# A nanobody against a DUF2442 domain-containing protein

The starting design is a nanobody (VHH) that lies across several strands and neighbouring loops of its target, a DUF2442 domain-containing protein. All structures and binding effects described here are computed, and none has been measured.

Target sequence: MLEVTVLRPYAQFPDETVIAYSDIREDQTVEIAIERPRDWGFDSARCLMPAYRWFDIDGFSDKDLAGFELFLRNNAPLIFEFANDPNSGWRAA

Starting design: EVQLVESGGGLVQPGGSLTLSCAASGSIFSINNVAWYRQAPGKKRELVAGILFSGVTYYADSVKGRFTISRDNAKNSVYLQMNSLRAEDTAVYYCAVILRGRSRPSHWGQGTLVTVSS

This is the structural model for those sequences.
């Protein structure tokens, strides 16, 4: 049985792209979800930190993912801080 | 498999309000993102509003400030509150589910007609 991961918003970009994060897992990983609105739906991708393994990708180019990975690396300390805090969420917004 | 049923459409005068409902027949665990689309005659189906798995909402520019999407997971339902309706909002409205890892809907309701006319 697969466990459904609860995701909390971390950031929203001017083009309304949303980056969300999971609680930290027992193996010290955090799952990231990135979604960008389009006329027909939402581009979607997932990334497992700290390995930066991308999966479930639809609509994003490799250039898009490279830019998001740079963002995640630059924000990793804060993302992991939030993922370790059960009271975290949109407070940073 | 999840089935989606829209309701609440009808004829309304400009400036009026309607609430659309979308009820799911199956488990809510299969619904990650939910969105409302609309299609006017002779036009492409367009994304109107979405409620993401994170709880973040999205609205097309044409409806921002007038439409509100919400989700009630206990009732397996999603709602679209439409206020300040205009003639250009006339369309068939569809609710849809976008599964994890997908950019486009996999499941659609049958649609509910909204007509805004004096």
């Amino acid at each position: 049985m697969l466990e459904v991961t609860v995701l909390r918003p971390y950031a929203q970009f001017p083009d309304e792209t949303v980056i969300a994060y999971s609680d930290i897992r027992e193996d010290q990983t955090v799952e990231i979800a990135i979604e960008r609105p389009r006329d027909w739906g939402f581009d979607s991708a997932r990334c497992l930190m700290p390995a930066y393994r991308w999966f479930d990708i639809d609509g994003f180019s490799d250039k898009d993912l490279a830019g998001f990975e740079l963002f995640l690396r630059n924000n990793a300390p804060l993302i992991f801080e939030f993922a370790n805090d059960p009271n975290s969420g949109w407070r940073a917004a | 498999e999840v089935q989606l049923v829209e309701s609440g459409g009808g004829l309304v005068q400009p400036g009026g309000s309607l609430t659309l409902s979308c009820a799911a027949s199956g488990s809510i665990f299969s619904i990650n993102n939910v969105a409302w689309y609309r299609q006017a005659p002779g036009k492409k189906r367009e994304l109107v509003a979405g409620i993401l798995f994170s709880g973040v909402t999205y609205y097309a520019d044409s409806v921002k400030g007038r439409f509100t999407i919400s989700r009630d997971n206990a009732k397996n339902s999603v709602y679209l509150q439409m206020n300040s309706l205009r003639a250009e909002d006339t369309a068939v409205y569809y609710c849809a589910v976008i599964l994890r890892g997908r950019s486009r809907p996999s499941h659609w309701g049958q649609g509910t007609l909204v007509t805004v006319s004096s």

Residues are numbered sequentially along each chain, without an antibody numbering scheme. The binder's Leu47, Leu52, Tyr58 and Ile98 gather around target Phe42, while its Tyr37 and Arg104 rest against target Trp40. CDR2 extends over the target's Leu7, Pro9 and Val18, CDR1 hydrogen-bonds to its Glu35, and CDR3 meets its Asp56 and Asp58.

Each candidate is made from, and compared with, the best design so far, called the reference.

## The acidic residues around Phe42 and Trp40

S103D makes predicted binding far weaker. In CDR3, Ser103 pairs its backbone with that of target Phe42 and hydrogen-bonds to target Asp58 through both backbone and side chain. The aspartate candidate has no reliable pose, plausibly because it brings a negative charge up against that carboxylate.

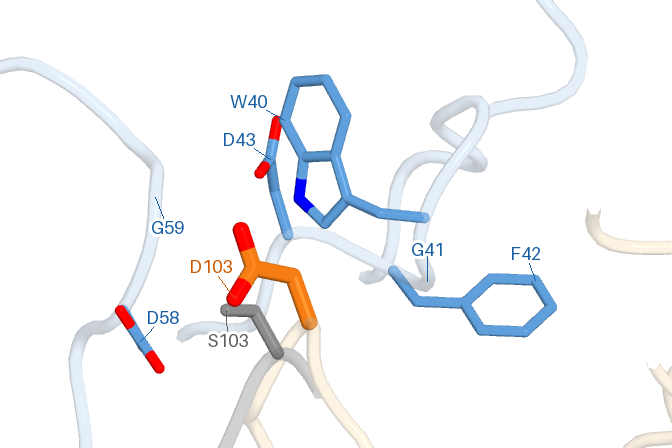
S103D laid onto the earlier design's pose near target Phe42, Asp43 and Asp58, with the old side chain gray, the new one orange and target residues blue. Only one of the repeated predictions is pictured each time, with dashes for its possible hydrogen bonds; the description keeps to bonds found in a majority of the models.

N33H comes out far behind in the prediction. Asn33 supplies the CDR1 hydrogen bond to target Glu35, and with histidine the binder cannot be placed with confidence. Histidine can also donate a hydrogen bond, but its ring may not fit the geometry of the smaller amide.

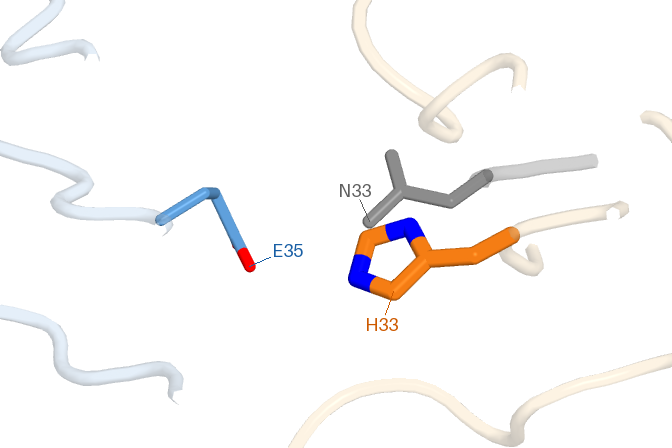
N33H beside target Glu35.

With Y58M+R100K, predicted binding is much weaker. Tyr58 in CDR2 lies against target Glu16, Pro37 and Phe42, while Arg100 in CDR3 forms a salt bridge with target Asp56 and leans on target Arg46. The candidate's pose is uncertain, and the cost could come from losing the aromatic ring, the guanidinium group or both.

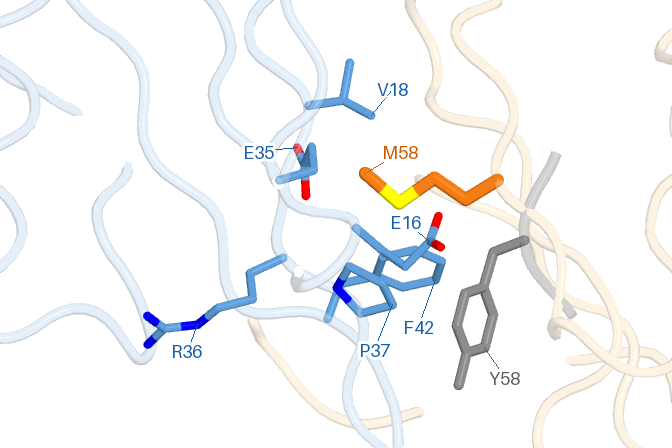
Y58M among target Glu16, Pro37 and Phe42.

R104Y falls far behind the reference in the prediction. Arg104 in CDR3 rests on target Trp40, a pairing that can draw on the attraction between a cation and an aromatic ring. Tyrosine lacks that charge and flexibility, which may be why no dependable complex emerges.

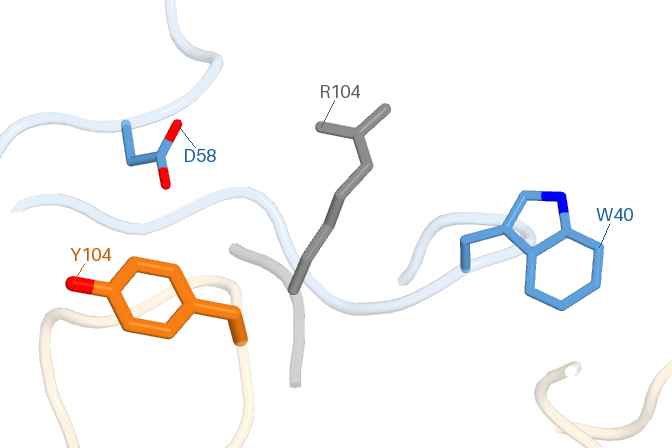
R104Y near target Trp40 and Asp58.

## The CDR2 face and the CDR3 edge

V56P gives stronger predicted binding and becomes the reference. Proline at this CDR2 position covers target Pro9 and Val18 just as valine does, so the local contacts do not explain the gain. Elsewhere, binder Ile31 now reaches target Val4, and binder Asp61 is no longer close to the like charge of target Glu16. A small shift in seating may be responsible.

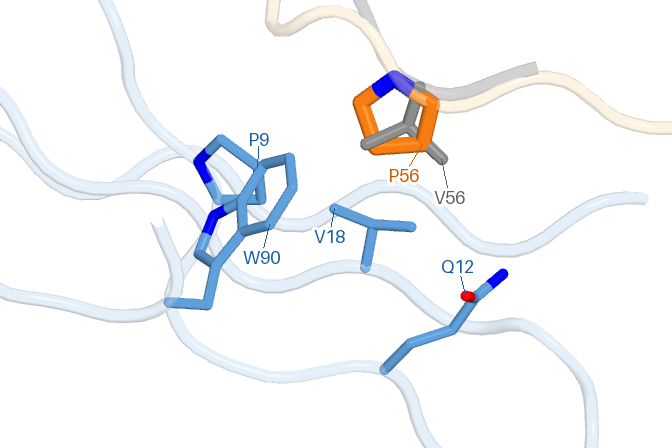
V56P against target Pro9 and Val18.

L52H leaves predicted binding far weaker. In the reference, CDR2 Leu52 sits against target Val18, Glu35 and Phe42. The histidine candidate has no trustworthy pose, suggesting that a polar ring suits this largely nonpolar spot poorly.

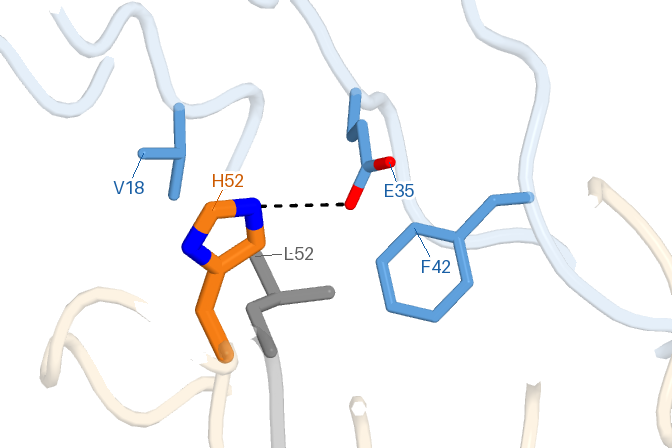
L52H among target Val18, Glu35 and Phe42.

R100S ends up far behind in the prediction. Serine makes a hydrogen bond to target Arg46 and removes the like-charge pairing with it, but gives up arginine's packing there and the salt bridge to target Asp56. The long, charged side chain appears to be worth more than the repulsion it brings.

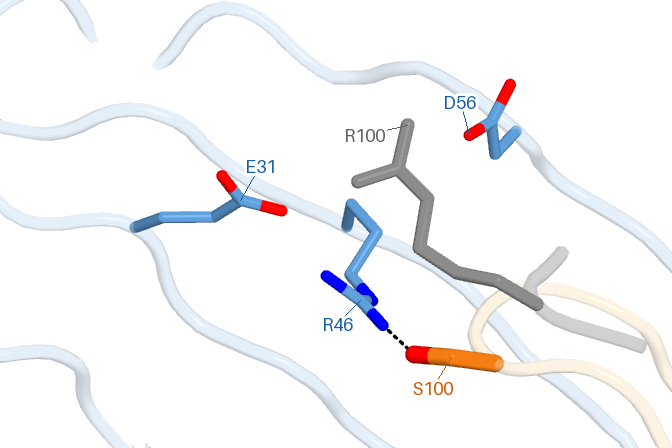
R100S near target Glu31, Arg46 and Asp56.

For S103M, predicted binding is much weaker. Methionine has no hydroxyl to offer target Asp58, and the binder's placement becomes unreliable. Since this replacement is neutral, charge repulsion cannot be the whole story at binder position 103; size or the lost hydrogen bond probably matters too.

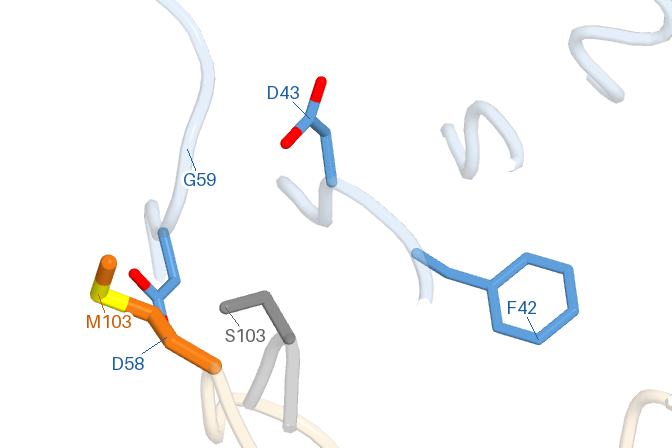
S103M laid onto the earlier design's pose, near target Phe42, Asp43 and Asp58.

Y58F+P105F comes out far behind in the prediction. The first replacement removes the hydroxyl from the ring lying on target Glu16, Pro37 and Phe42. The second puts a large ring in CDR3 where proline only grazes target Trp40, and it may change the loop's shape. No convincing pose results, and the two effects cannot be separated.

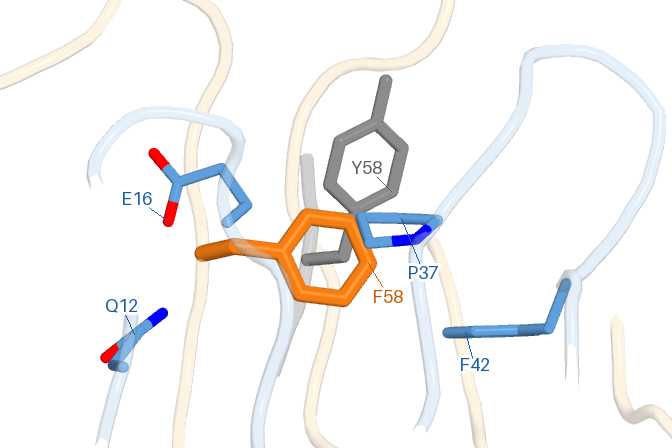
Y58F beside target Glu16, Pro37 and Phe42.

Y58I+S103R also makes predicted binding far weaker. Arginine might seem a natural partner for target Asp58, but it is much bigger than serine, and isoleucine cannot reproduce tyrosine's flat surface against target Pro37 and Phe42. Either could account for the uncertain pose.

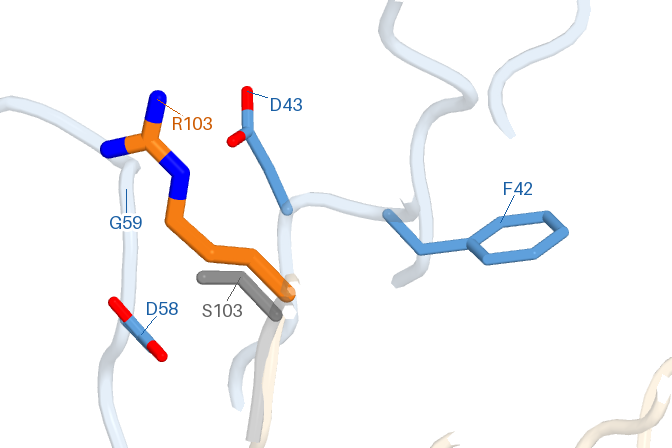
S103R near target Phe42, Asp43 and Asp58.

## The target's N-terminal segment and the CDR3 contacts

F53V comes out ahead in the prediction and is carried forward with V56P. Phe53 in CDR2 lies along target Thr5, Val6 and Leu7, whereas valine only brushes Leu7. The contacts alone do not explain why less packing helps, though the bulky ring may be awkward to accommodate against this loop.

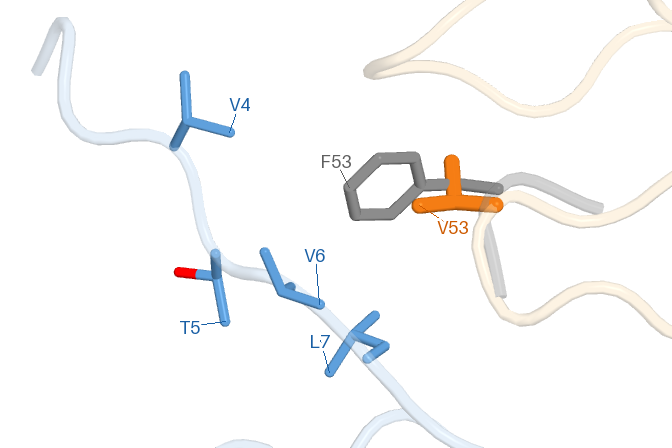
F53V alongside target Thr5, Val6 and Leu7.

With S54V+S103N, predicted binding is far weaker. In CDR2, Ser54 touches target Leu7, while Val54 instead meets target Val18, Ala20, Ala33 and Glu35. Binder Leu52 loses its own contacts with Val18 and Glu35, so valine may be displacing a useful neighbour. Asn103 keeps the backbone bonds to target Phe42 and Asp58, but its side chain bonds to target Asp43 in place of Asp58. Either rearrangement could carry the cost.

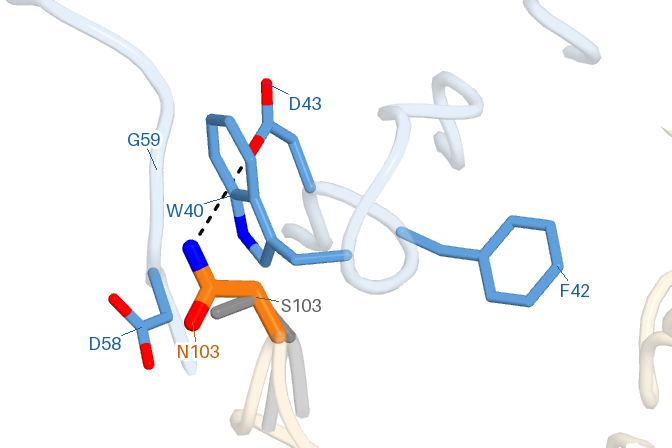
S103N among target Phe42, Asp43 and Asp58.

I31M+S103W lands far behind in the prediction. Ile31 in CDR1 touches target Val4, and Ser103 fits closely against target Asp58; with both replaced, the pose is unreliable. Crowding by tryptophan would fit the other results at position 103, although methionine may contribute.

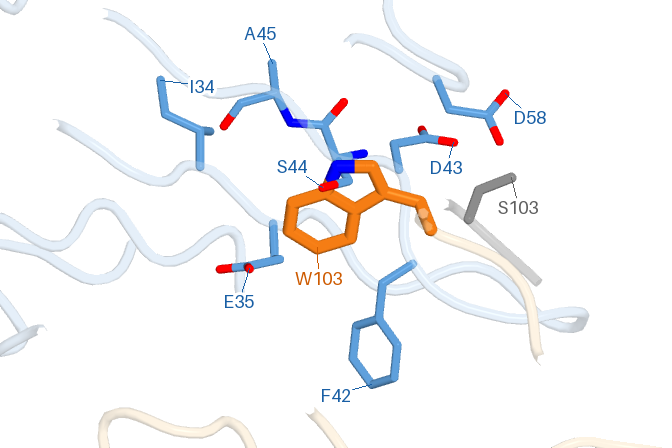
S103W laid onto the earlier design's pose, near target Phe42, Asp43, Ser44 and Asp58.

R104F gives much weaker predicted binding. Phenylalanine makes only glancing contact with target Trp40, where arginine lies against it, and binder Arg100 loses its salt bridge to target Asp56. Together with R104Y, this suggests that an aromatic ring is a poor substitute for arginine here.

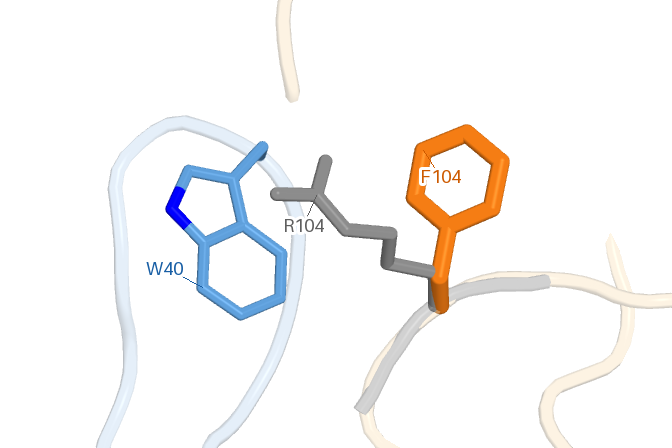
R104F beside target Trp40.

I31V+P56V comes out ahead in the prediction and becomes the reference. Val31 keeps the contact with target Val4, and the restored Val56 still covers target Pro9 and Val18. Binder Val53 now settles against target Leu7, which may explain the gain. Neither replacement is tested alone in this setting, so neither can take the credit.

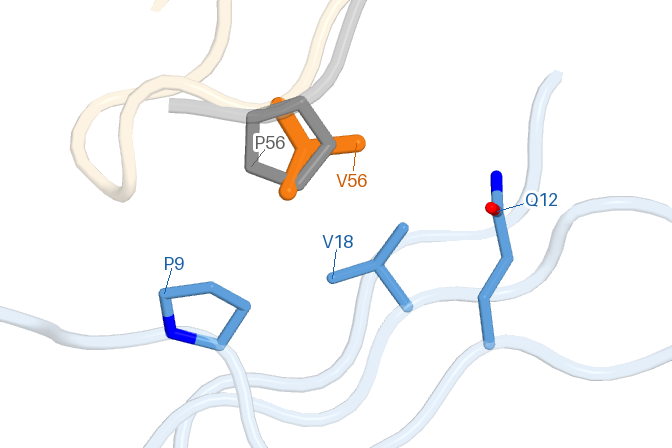
P56V against target Pro9 and Val18.

For V53T+G101D, predicted binding is far weaker. Threonine is more polar than valine and hardly reaches target Leu7. In CDR3, Gly101 only skims target Ser44 and the Asp56–Asp58 stretch, whereas aspartate presses against the like charge of Asp56. Repulsion, looser packing or both seem to outweigh a new backbone hydrogen bond from binder Arg100 to target Ser44.

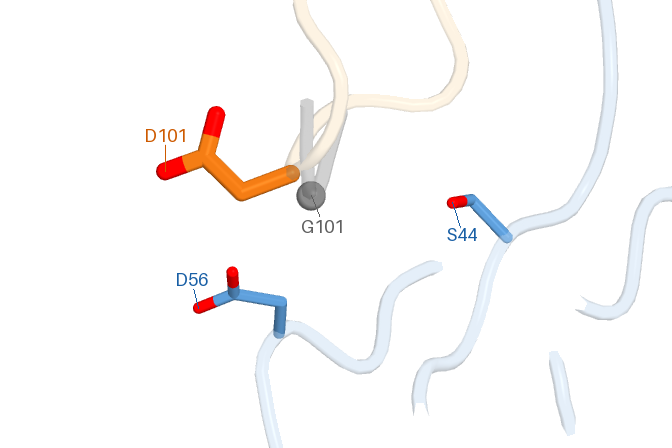
G101D near target Ser44 and Asp56.

## The whole interface

The best design is the I31V+P56V candidate, which also carries F53V. With position 56 back to valine, it differs from the start only by I31V+F53V. Its predicted binding is far stronger than the starting design's, and its interface is modelled with confidence.

Final design: EVQLVESGGGLVQPGGSLTLSCAASGSIFSVNNVAWYRQAPGKKRELVAGILVSGVTYYADSVKGRFTISRDNAKNSVYLQMNSLRAEDTAVYYCAVILRGRSRPSHWGQGTLVTVSS

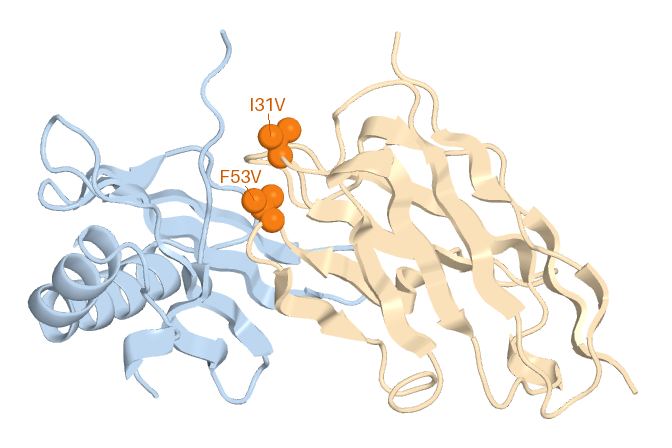
The final complex, with the target pale blue, the binder pale orange and the side chains that differ from the start as orange spheres.

The predictions favor a binder that surrounds target Phe42 with hydrophobic side chains, here Leu47, Leu52, Tyr58 and Ile98, and meets target Trp40 with Tyr37 and Arg104. The evidence for binder Tyr58 is less direct, since it is only ever replaced alongside another residue. The target's acidic residues call for hydrogen-bond donors or positive charge: binder Asn33 for Glu35, Lys64 for Glu16, Arg100 for Glu31 and Asp56, and the small Ser103 for Asp58. Along target Val4, Leu7, Pro9 and Val18, compact nonpolar side chains do best, with valine at binder positions 31, 53 and 56, and proline also acceptable at 56.

The predictions disfavor histidine at binder positions 33 and 52, serine at 100, an aromatic ring at 104, and every larger side chain tried at 103. Added negative charge facing target Asp56 or Asp58 also looks best avoided.